Student: The target is the CheW protein from Chloroflexota: MPQNEPRSEEYLVVRLGDEYYALAGSAVREVARWRSPTPVPGSPPLLPGIINQRGVVLPVVDLRRLLGIEAAPPDRATRLVIIHQSSVRVALMVDTALDLLILQADDLLPPPVGLSQQRARLLHAVSQYDAHPLQIFNMEALISTLQEAG

The starting minibinder is: RDLEDMSPAERRAYIRRRIRRRNRADEDENYEDEDDYEPEISAEEAFRRRMRRHGLEGLSDWEFVKYMLQ

The predicted pose of the binder on its target:
């Protein structure tokens, strides 16, 4: 039984607007190129549609709209990050995917005060990526927020 | 390629490779990532098949998406 030592964990670094966010690496199944989702009538703007990924139909979620970040049109850097969390599978639309970063517990700080309620609920921690602030998602809260949408 | 059979270490290596290949594709307009999967049927057709398999054709499309998120 290890571990009086700090545990390290992996995080997928993504960009949303001008900001950097991280997804728990344990939830990430695939990073795929952007493909236009098939629209679903009645869905909210944060869910632009569905895709067929490797034979599995998945809802696509625009994380920028979930966070209240201005959503630019997709481009060649746009990625779909396929996650599996809390028995839910979704594709997350992000402006790009940058790195799979290793962080130790000592690298994590509490989220700053003054965030919007929406953003504060979705964050587990903050850290740094290449001298930029890195906002680390609470993956369970992310899924719960999606389940409450609509 | 069965992504479901990967160990955690294999998945990490796979994800890093996909990040590197996609960044290369952004720099080279003619580059095509060979690991990308192209499904045989459309997302709409797959969605309809899934609704039928679950016996939920009576739901609206959005109602079925909400079911998928549970």
């Amino acid at each position: 039984m290890p571990q009086n030592e700090p545990r390290s964990e992996e995080y997928l670094v993504v960009r949303l607007g001008d900001e950097y966010y991280a997804l728990a690496g344990s939830a990430v199944r695939e990073v795929a190129r952007w493909r236009s989702p098939t629209p679903v009538p009645g869905s909210p703007p944060l869910l632009p549609g569905i895709i067929n990924q490797r034979g599995v139909v998945l809802p696509v979620v625009d994380l920028r709209r979930l966070l209240g970040i201005e959503a630019a049109p997709p481009d060649r850097a746009t990625r779909l990050v396929i996650i599996h969390q809390s028995s839910v599978r979704v594709a997350l639309m992000v402006d790009t995917a940058l790195d799979l970063l290793i962080l130790q517990a000592d690298d994590l700080l509490p989220p700053p005060v003054g965030l919007s309620q929406q953003r504060a609920r979705l964050l587990h921690a903050v850290s740094q990526y290449d001298a930029h602030p890195l906002q680390i998602f609470n993956m369970e809260a992310l899924i719960s927020t999606l389940q409450e949408a609509g | 390629r069965d992504l479901e059979d990967m160990s955690p270490a294999e998945r990490r290596a796979y994800i890093r490779r996909r990040i590197r290949r996609r960044n290369r594709a952004d720099e080279d307009e003619n580059y095509e990532d060979e690991d990308d999967y192209e499904p045989e049927i459309s997302a709409e057709e797959a969605f309809r098949r899934r609704m039928r398999r679950h016996g939920l054709e009576g739901l609206s499309d959005w109602e079925f998406v909400k079911y998928m998120l549970q």

Tutor: Nothing here is measured; every structure and every effect on binding is a computed prediction.

Student: The first round changes binder tyrosine 14 to tryptophan, arginine 18 to lysine and phenylalanine 47 to methionine. Tyr14 hydrogen-bonds to target Arg54, Arg18 lies near it, and Phe47 touches target Ile50 and Val57. Should we expect improvement?

Tutor: No, expect no meaningful change. Trp14 shifts to target Glu30, Lys18 stays near Arg54's like charge, and Met47 keeps Ile50, apparently an even trade. The start remains the template, our best design so far.

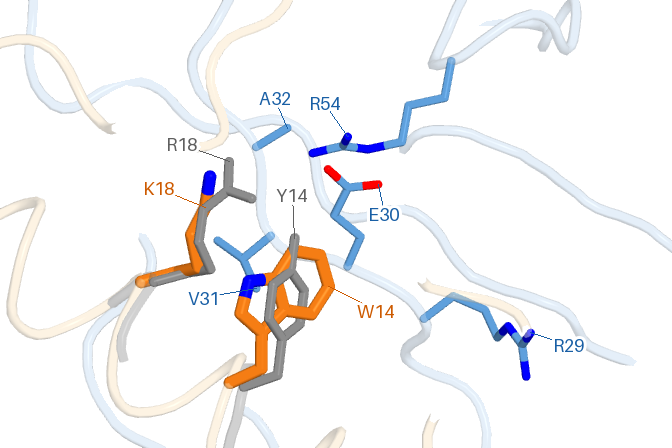
Tyrosine 14 to tryptophan and arginine 18 to lysine near target Glu30 and Arg54, with old side chains gray, new ones orange and target residues blue. Only one of the repeated predictions is pictured each time, with dashes for its possible hydrogen bonds; the text goes by what most predictions agree on, which may be fewer bonds.

Student: Are aspartate 36 to glutamine and lysine 66 to tryptophan worth pursuing? Loop residue Asp36 salt-bridges target Arg33; Lys66 grazes target Ala149.

Tutor: No, predicted binding is far worse. Trp66 meets target Leu47, Ala149 and Gly150, but the salt bridge and some neighboring helix 3 packing disappear, perhaps outweighing that gain.

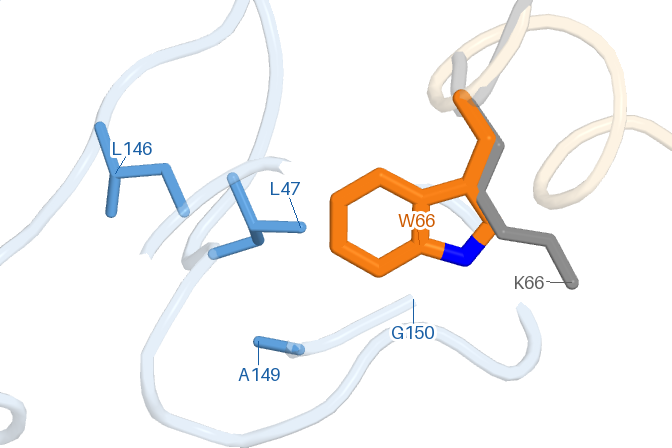
Lysine 66 to tryptophan near target Leu47, Ala149 and Gly150.

Student: Is the binder improved by proline 39 to alanine and glutamine 70 to isoleucine? Pro39 rests on target Asn52; Gln70 brushes target Val88 and Gln147.

Tutor: It appears not; modelled binding worsens sharply. Both positions keep their contacts, which leaves this unexplained, though proline may stiffen its loop.

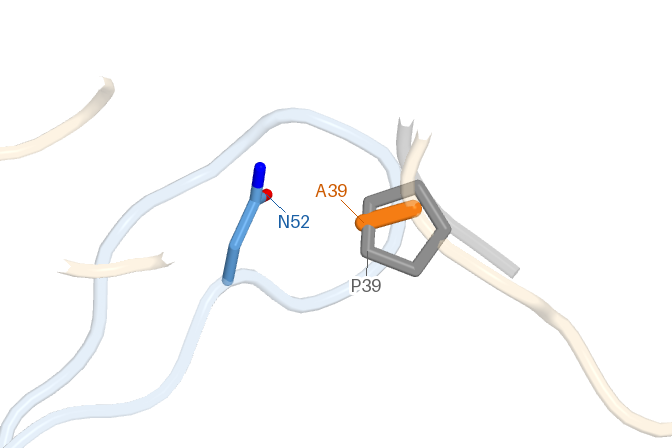
Proline 39 to alanine beside target Asn52.

Student: Should we expect improvement from leucine 3 to arginine, aspartate 28 to glutamate and lysine 66 to phenylalanine? Leu3 touches target Glu30 and Arg54; the others skim target Arg76 and Ala149.

Tutor: No, expect a steep decline. The binder cannot be placed reliably, so contacts offer no explanation.

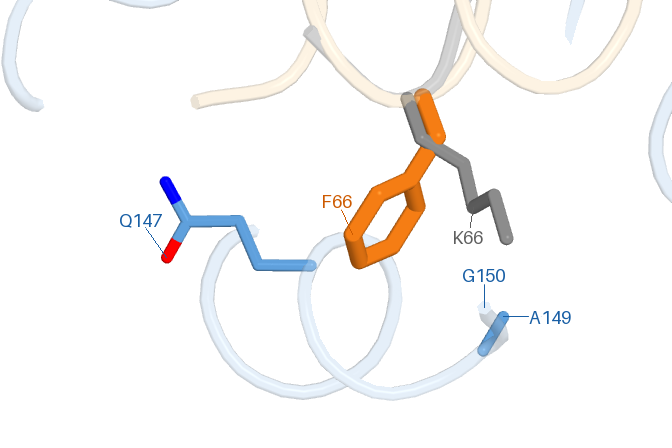
Lysine 66 to phenylalanine near target Ala149 and Gly150.

Student: Are arginine 22 to lysine, glutamate 29 to valine and phenylalanine 47 to isoleucine worth pursuing? On the target, Arg22 contacts Val31 through Arg33 and Arg79, Glu29 grazes Arg76, and Phe47 covers Ile50 and Val57.

Tutor: No, computed binding is far worse. The pose is again too uncertain to suggest a cause.

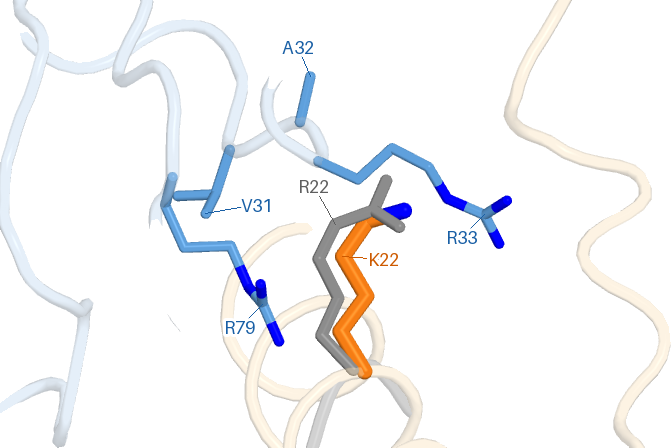
Arginine 22 to lysine near target Val31, Arg33 and Arg79.

Student: Do aspartate 5 to alanine, arginine 22 to tyrosine and glutamate 27 to aspartate help? Only Arg22, in helix 1, has steady contacts, including target Arg79.

Tutor: It appears so; predicted binding improves, and all three enter the template. Tyr22 fills the same site, Asp27 salt-bridges target Arg33, and binder Asn23 gains hydrogen bonds to target Arg79 and Ala97. Removing positive charge beside two arginines plausibly contributes.

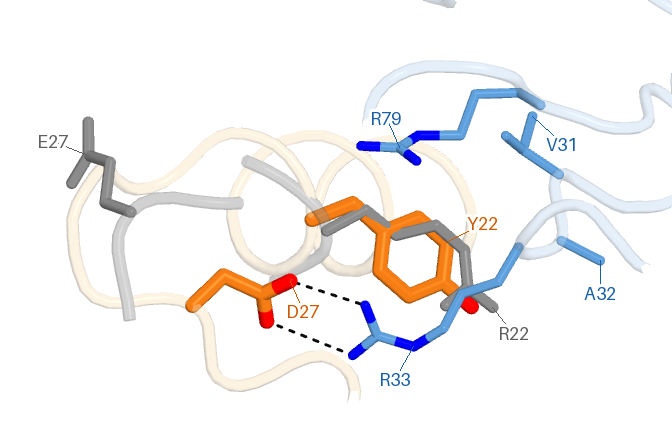
Arginine 22 to tyrosine and glutamate 27 to aspartate near target Arg33 and Arg79.

Student: Should we expect gains from isoleucine 19 to valine and glutamine 70 to asparagine? Ile19 lies against target Ala97, Leu98 and Asp99; Gln70 hardly engages.

Tutor: No, expect a decline. Val19 trades Asp99 for target Val31, and the new links to target Arg33 and Arg79 vanish. The shorter side chain may let helix 1 shift.

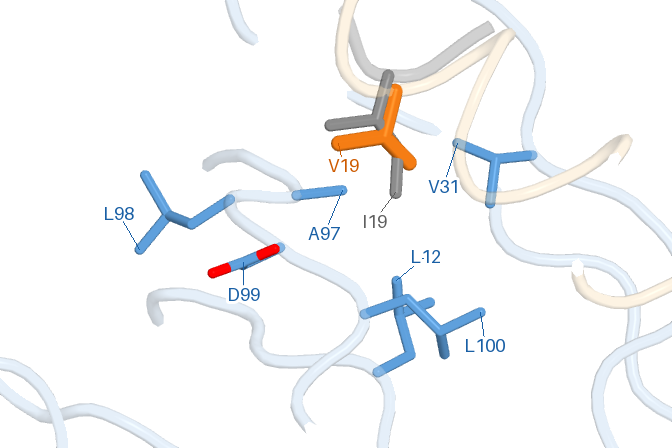
Isoleucine 19 to valine near target Val31, Ala97 and Asp99.

Student: Are isoleucine 41 to valine and alanine 46 to aspartate worthwhile? Ile41's backbone bonds to target Asn52; Ala46, in helix 2, skims target Asn52 and Val57.

Tutor: No, expect much weaker binding. Val41 keeps its bond and Asp46 adds one to Asn52, but binder Arg50 releases Val57's backbone. Pressing aspartate's charge against that valine may be costly.

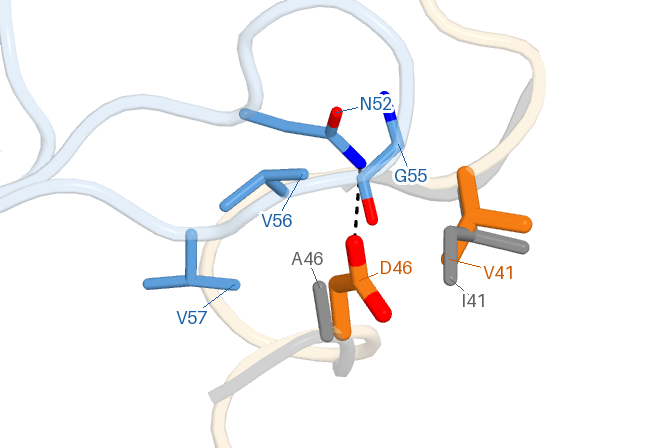
Alanine 46 to aspartate and isoleucine 41 to valine near target Asn52 and Val57.

Student: Is the binder improved by aspartate 35 to glycine, isoleucine 41 to leucine and aspartate 61 to leucine? The first two make backbone bonds to target Arg54 and Asn52; Asp61 touches target Pro41.

Tutor: It appears not; computed binding falls sharply. Leu41 keeps its bond and Leu61 meets target Val40, but Gly35 disengages, perhaps because glycine loosens the loop.

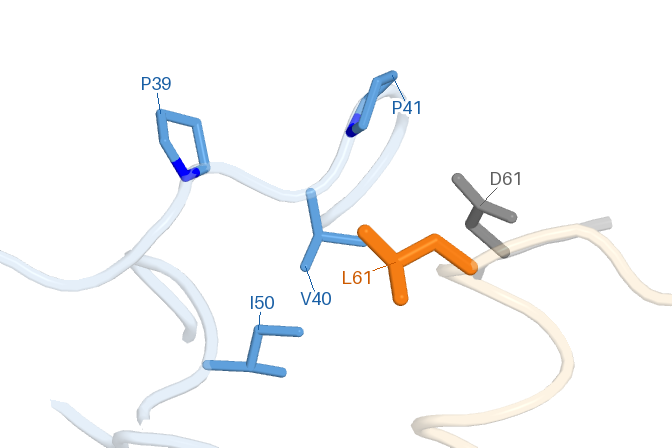
Aspartate 61 to leucine near target Val40 and Pro41.

Student: Should we expect improvement from aspartate 26 to valine and glutamate 34 to proline? Neither loop residue holds a steady contact.

Tutor: Yes, improvement is expected, and both join the template. Val26 nestles against target Arg76 and Ala77, adding a backbone bond, while binder Arg18 engages target Glu30 and Val31. Pro34 stays off the target but might steady the loop.

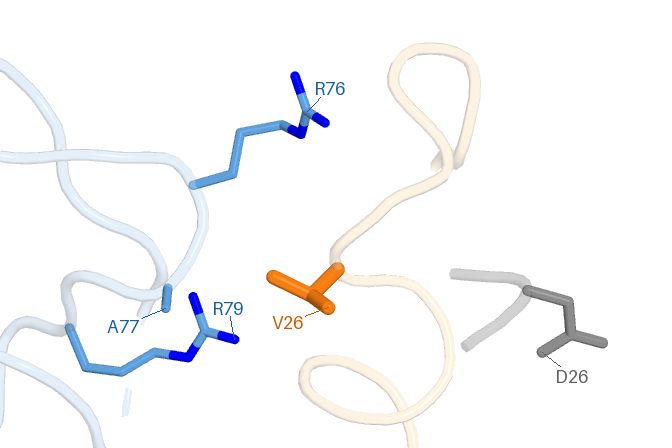
Aspartate 26 to valine near target Arg76 and Ala77, with the old binder overlaid on the new pose.

Student: Are arginine 11 to methionine, arginine 18 to glutamine and asparagine 23 to glutamate worth pursuing? On the target, Arg11 bonds to Arg29's backbone, Arg18 to Glu30 and Val31, and Asn23 to Arg79 and Ala97.

Tutor: No, predicted binding is far worse. Met11 detaches, Gln18 merely rests on Val31, and Glu23 grazes Arg79. Losing these polar bonds probably unseats helix 1.

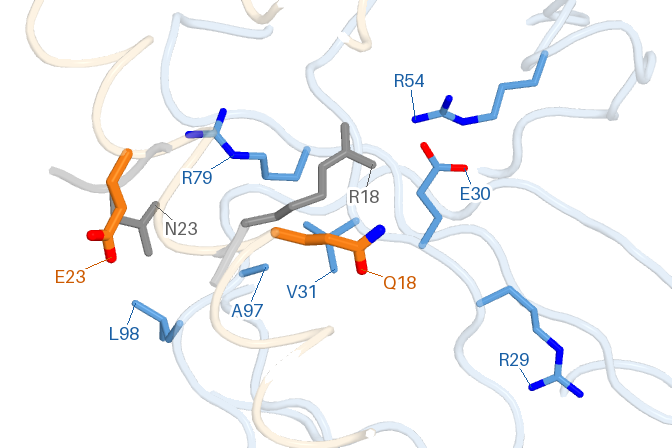
Arginine 18 to glutamine and asparagine 23 to glutamate near target Glu30, Val31 and Arg79.

Student: Do arginine 18 to glutamine, alanine 43 to glycine and glutamate 44 to aspartate help? Arg18 salt-bridges target Glu30, Ala43 fits against target Ile50 through Asn52, and Glu44 brushes target Thr38.

Tutor: It appears not; modelled binding drops steeply. All three replacements make only glancing contact. The missing salt bridge and alanine methyl group are both plausible causes.

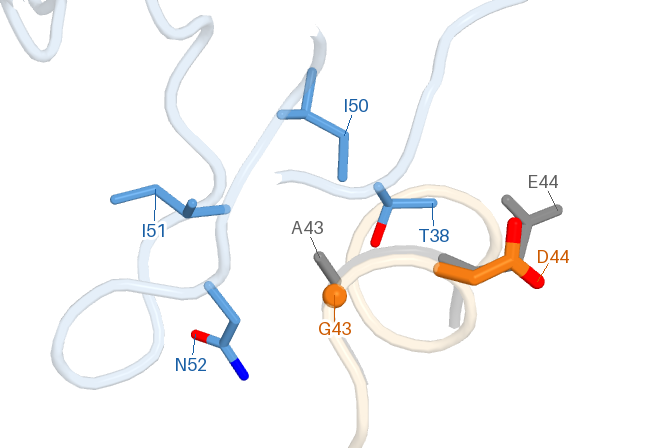
Alanine 43 to glycine and glutamate 44 to aspartate near target Thr38, Ile50 and Asn52.

Student: Should we expect gains from glutamate 4 to histidine, arginine 12 to isoleucine and lysine 66 to isoleucine? Arg12 salt-bridges target Glu10 and touches Leu100; the others scarcely engage.

Tutor: No, expect no meaningful change, so the template stays. His4 is free, Ile66 meets target Gly150, and Ile12 adds target Gly25. Packing may offset the lost salt bridge.

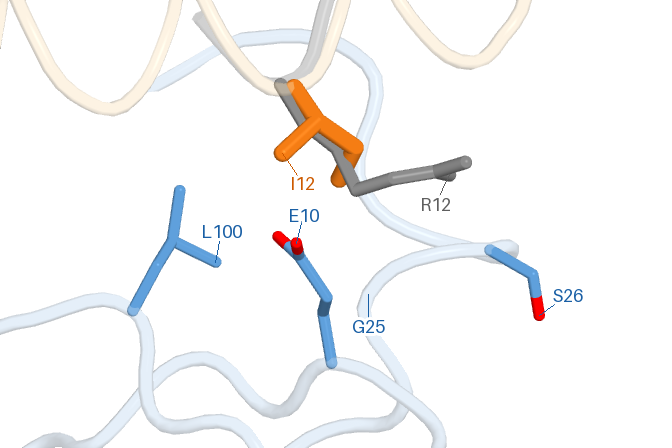
Arginine 12 to isoleucine near target Glu10, Gly25 and Leu100.

Student: Are arginine 12 to leucine, glutamate 32 to histidine, phenylalanine 47 to glutamate and lysine 66 to arginine worthwhile? Arg12 pairs with target Glu10, Phe47 covers target Ile50 and Val57, and the others touch lightly.

Tutor: No, predicted binding is worse. Leu12 packs as isoleucine does, and Arg66 bonds to target Gly150. Glu47 puts charge on hydrophobic Ile50 and Val57, making it the likeliest cause.

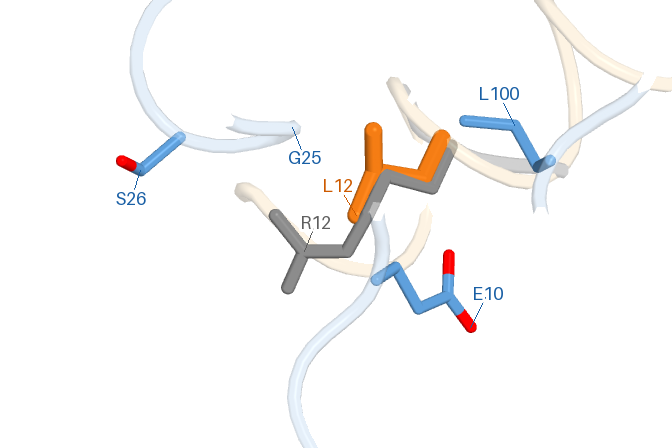
Arginine 12 to leucine near target Glu10, Gly25 and Leu100.

Student: Is the binder improved by tyrosine 22 to leucine, alanine 43 to proline and methionine 68 to phenylalanine? On the target, Tyr22 touches Ala32, Arg33 and Arg79; Ala43 meets Ile50 through Asn52; Met68 spans Val57 through Pro59.

Tutor: It appears not; computed binding worsens greatly. Leu22 loses target Ala32, and Phe68 loses target Leu58. Pro43 keeps its contacts, so poorer fit elsewhere may be responsible.

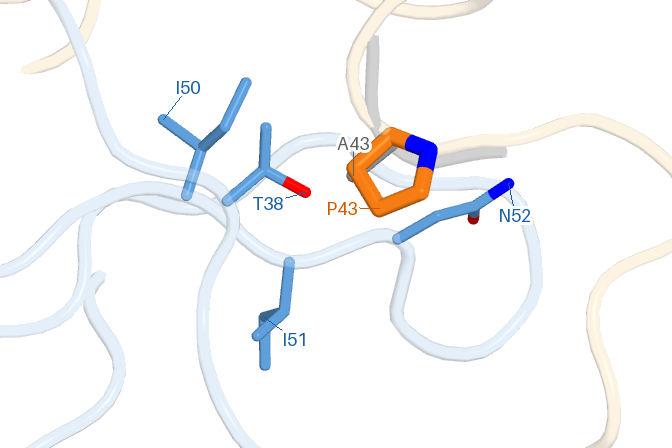
Alanine 43 to proline near target Ile50, Ile51 and Asn52.

Student: Should we expect improvement from aspartate 33 to leucine, tyrosine 37 to leucine and tryptophan 62 to serine? Asp33 grazes target Arg33, Tyr37 holds target Gln53 through Gly55, and Trp62 covers target Gly42 through Pro44, Leu47 and Gly150.

Tutor: No, expect a large decline. Leu33 settles against Arg33, but Leu37 detaches and Ser62 keeps only Gly42. Losing two broad aromatic surfaces probably dominates.

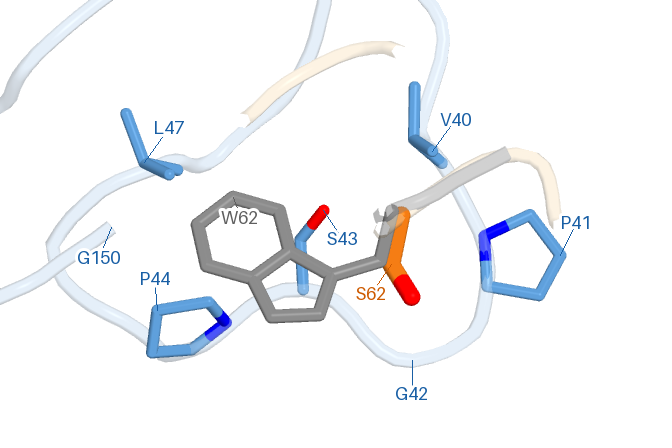
Tryptophan 62 to serine near target Gly42, Pro44 and Leu47.

Student: Are tyrosine 14 to tryptophan and phenylalanine 47 to methionine worth pursuing on this template? Tyr14 now just brushes target Arg54; Phe47 still covers target Ile50 and Val57.

Tutor: Not for binding; the prediction is about the same, so neither is kept. Trp14 gains target Glu30 while Met47 loses Val57, and these may cancel.

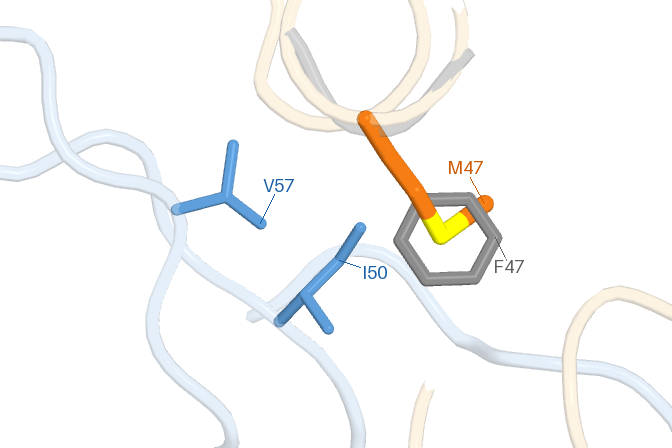
Phenylalanine 47 to methionine near target Ile50 and Val57.

Student: Do tyrosine 14 to tryptophan and phenylalanine 47 to methionine help alongside arginine 12 to leucine and glutamate 29 to proline? Arg12 still touches target Glu10 and Leu100; Glu29 has no steady partner.

Tutor: It appears so; predicted binding improves, and all four enter the template. Trp14 and Met47 behave as before, Leu12 adds target Gly25, and Pro29 skims target Arg76. The previous round points to Leu12's packing, loop stiffening by Pro29, or both.

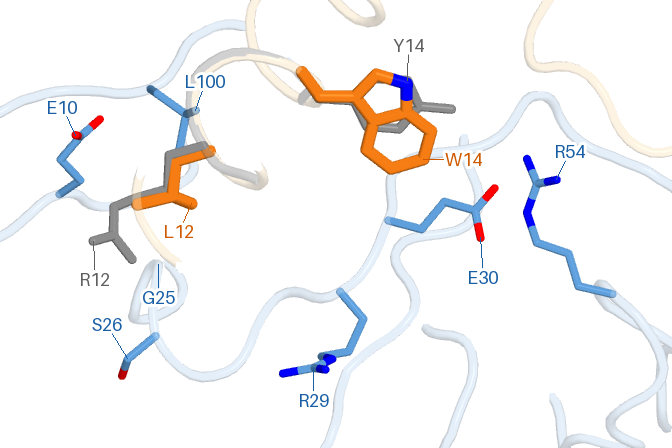
Arginine 12 to leucine and tyrosine 14 to tryptophan near target Gly25, Glu30 and Leu100.

Student: Should we expect gains from tyrosine 22 to arginine, valine 26 to leucine, leucine 69 to tyrosine and glutamine 70 to isoleucine? On the target, Tyr22 touches Ala32, Arg33 and Arg79; Val26 meets Arg76 and Ala77; Leu69 holds Pro59 and Gln147; Gln70 hardly engages.

Tutor: No, expect a decline. Tyr69 adds target Val57 and Ile70 takes over the Gln147 bond, but Leu26 packs less and Arg22 restores positive charge beside Arg79, a likely penalty.

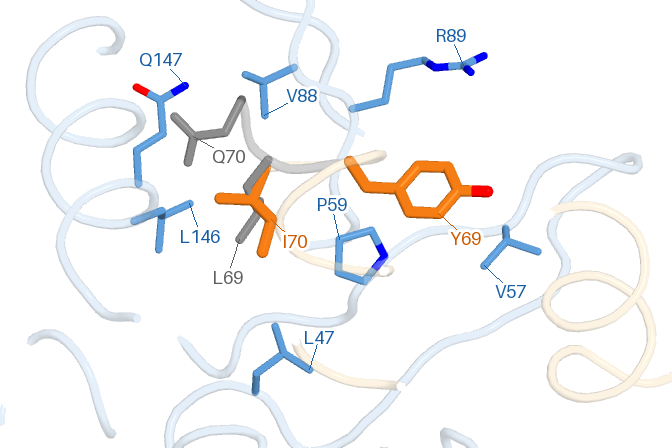
Leucine 69 to tyrosine and glutamine 70 to isoleucine near target Val57, Pro59 and Gln147.

Student: Which design is best overall?

Tutor: The template carrying the substitutions from rounds six, ten and eighteen, predicted to bind far better than the start: RDLEAMSPAERLAWIRRRIRRYNRAVDDPNYEDPDDYEPEISAEEAMRRRMRRHGLEGLSDWEFVKYMLQ

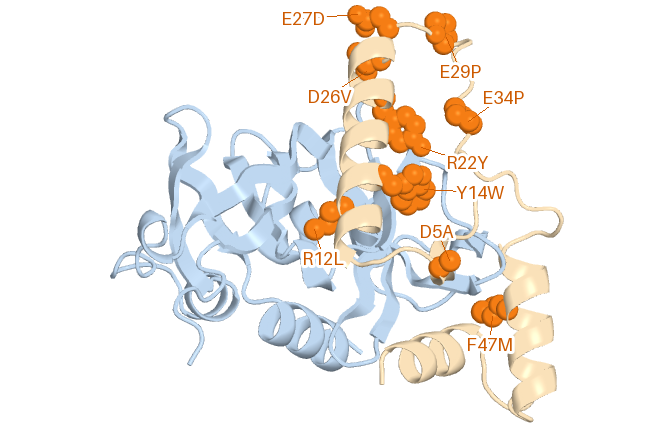
The final complex, with target pale blue, binder pale orange and side chains that differ from the start as orange spheres.

Student: What does this target want from a binder?

Tutor: Substitutions come in groups, so individual preferences are inferred. In binder helix 1, the predictions favor hydrophobic Leu12, Ile15 and Ile19, polar bonds from Arg11, Arg18 and Asn23, and uncharged Tyr22 beside the target's arginines. In the binder's loop, they favor Val26 and Tyr37 for packing, Asp35 and Asp36 near target Arg54 and Arg33, and possibly prolines for stiffness. Binder Ala43, methionine or phenylalanine at 47, Trp62 and Met68 suit the target's nonpolar patches. The predictions argue against positive charge at 22, acids at 46 or 47, glycine at 35 or 43, and shrinking the aromatics at 37 and 62.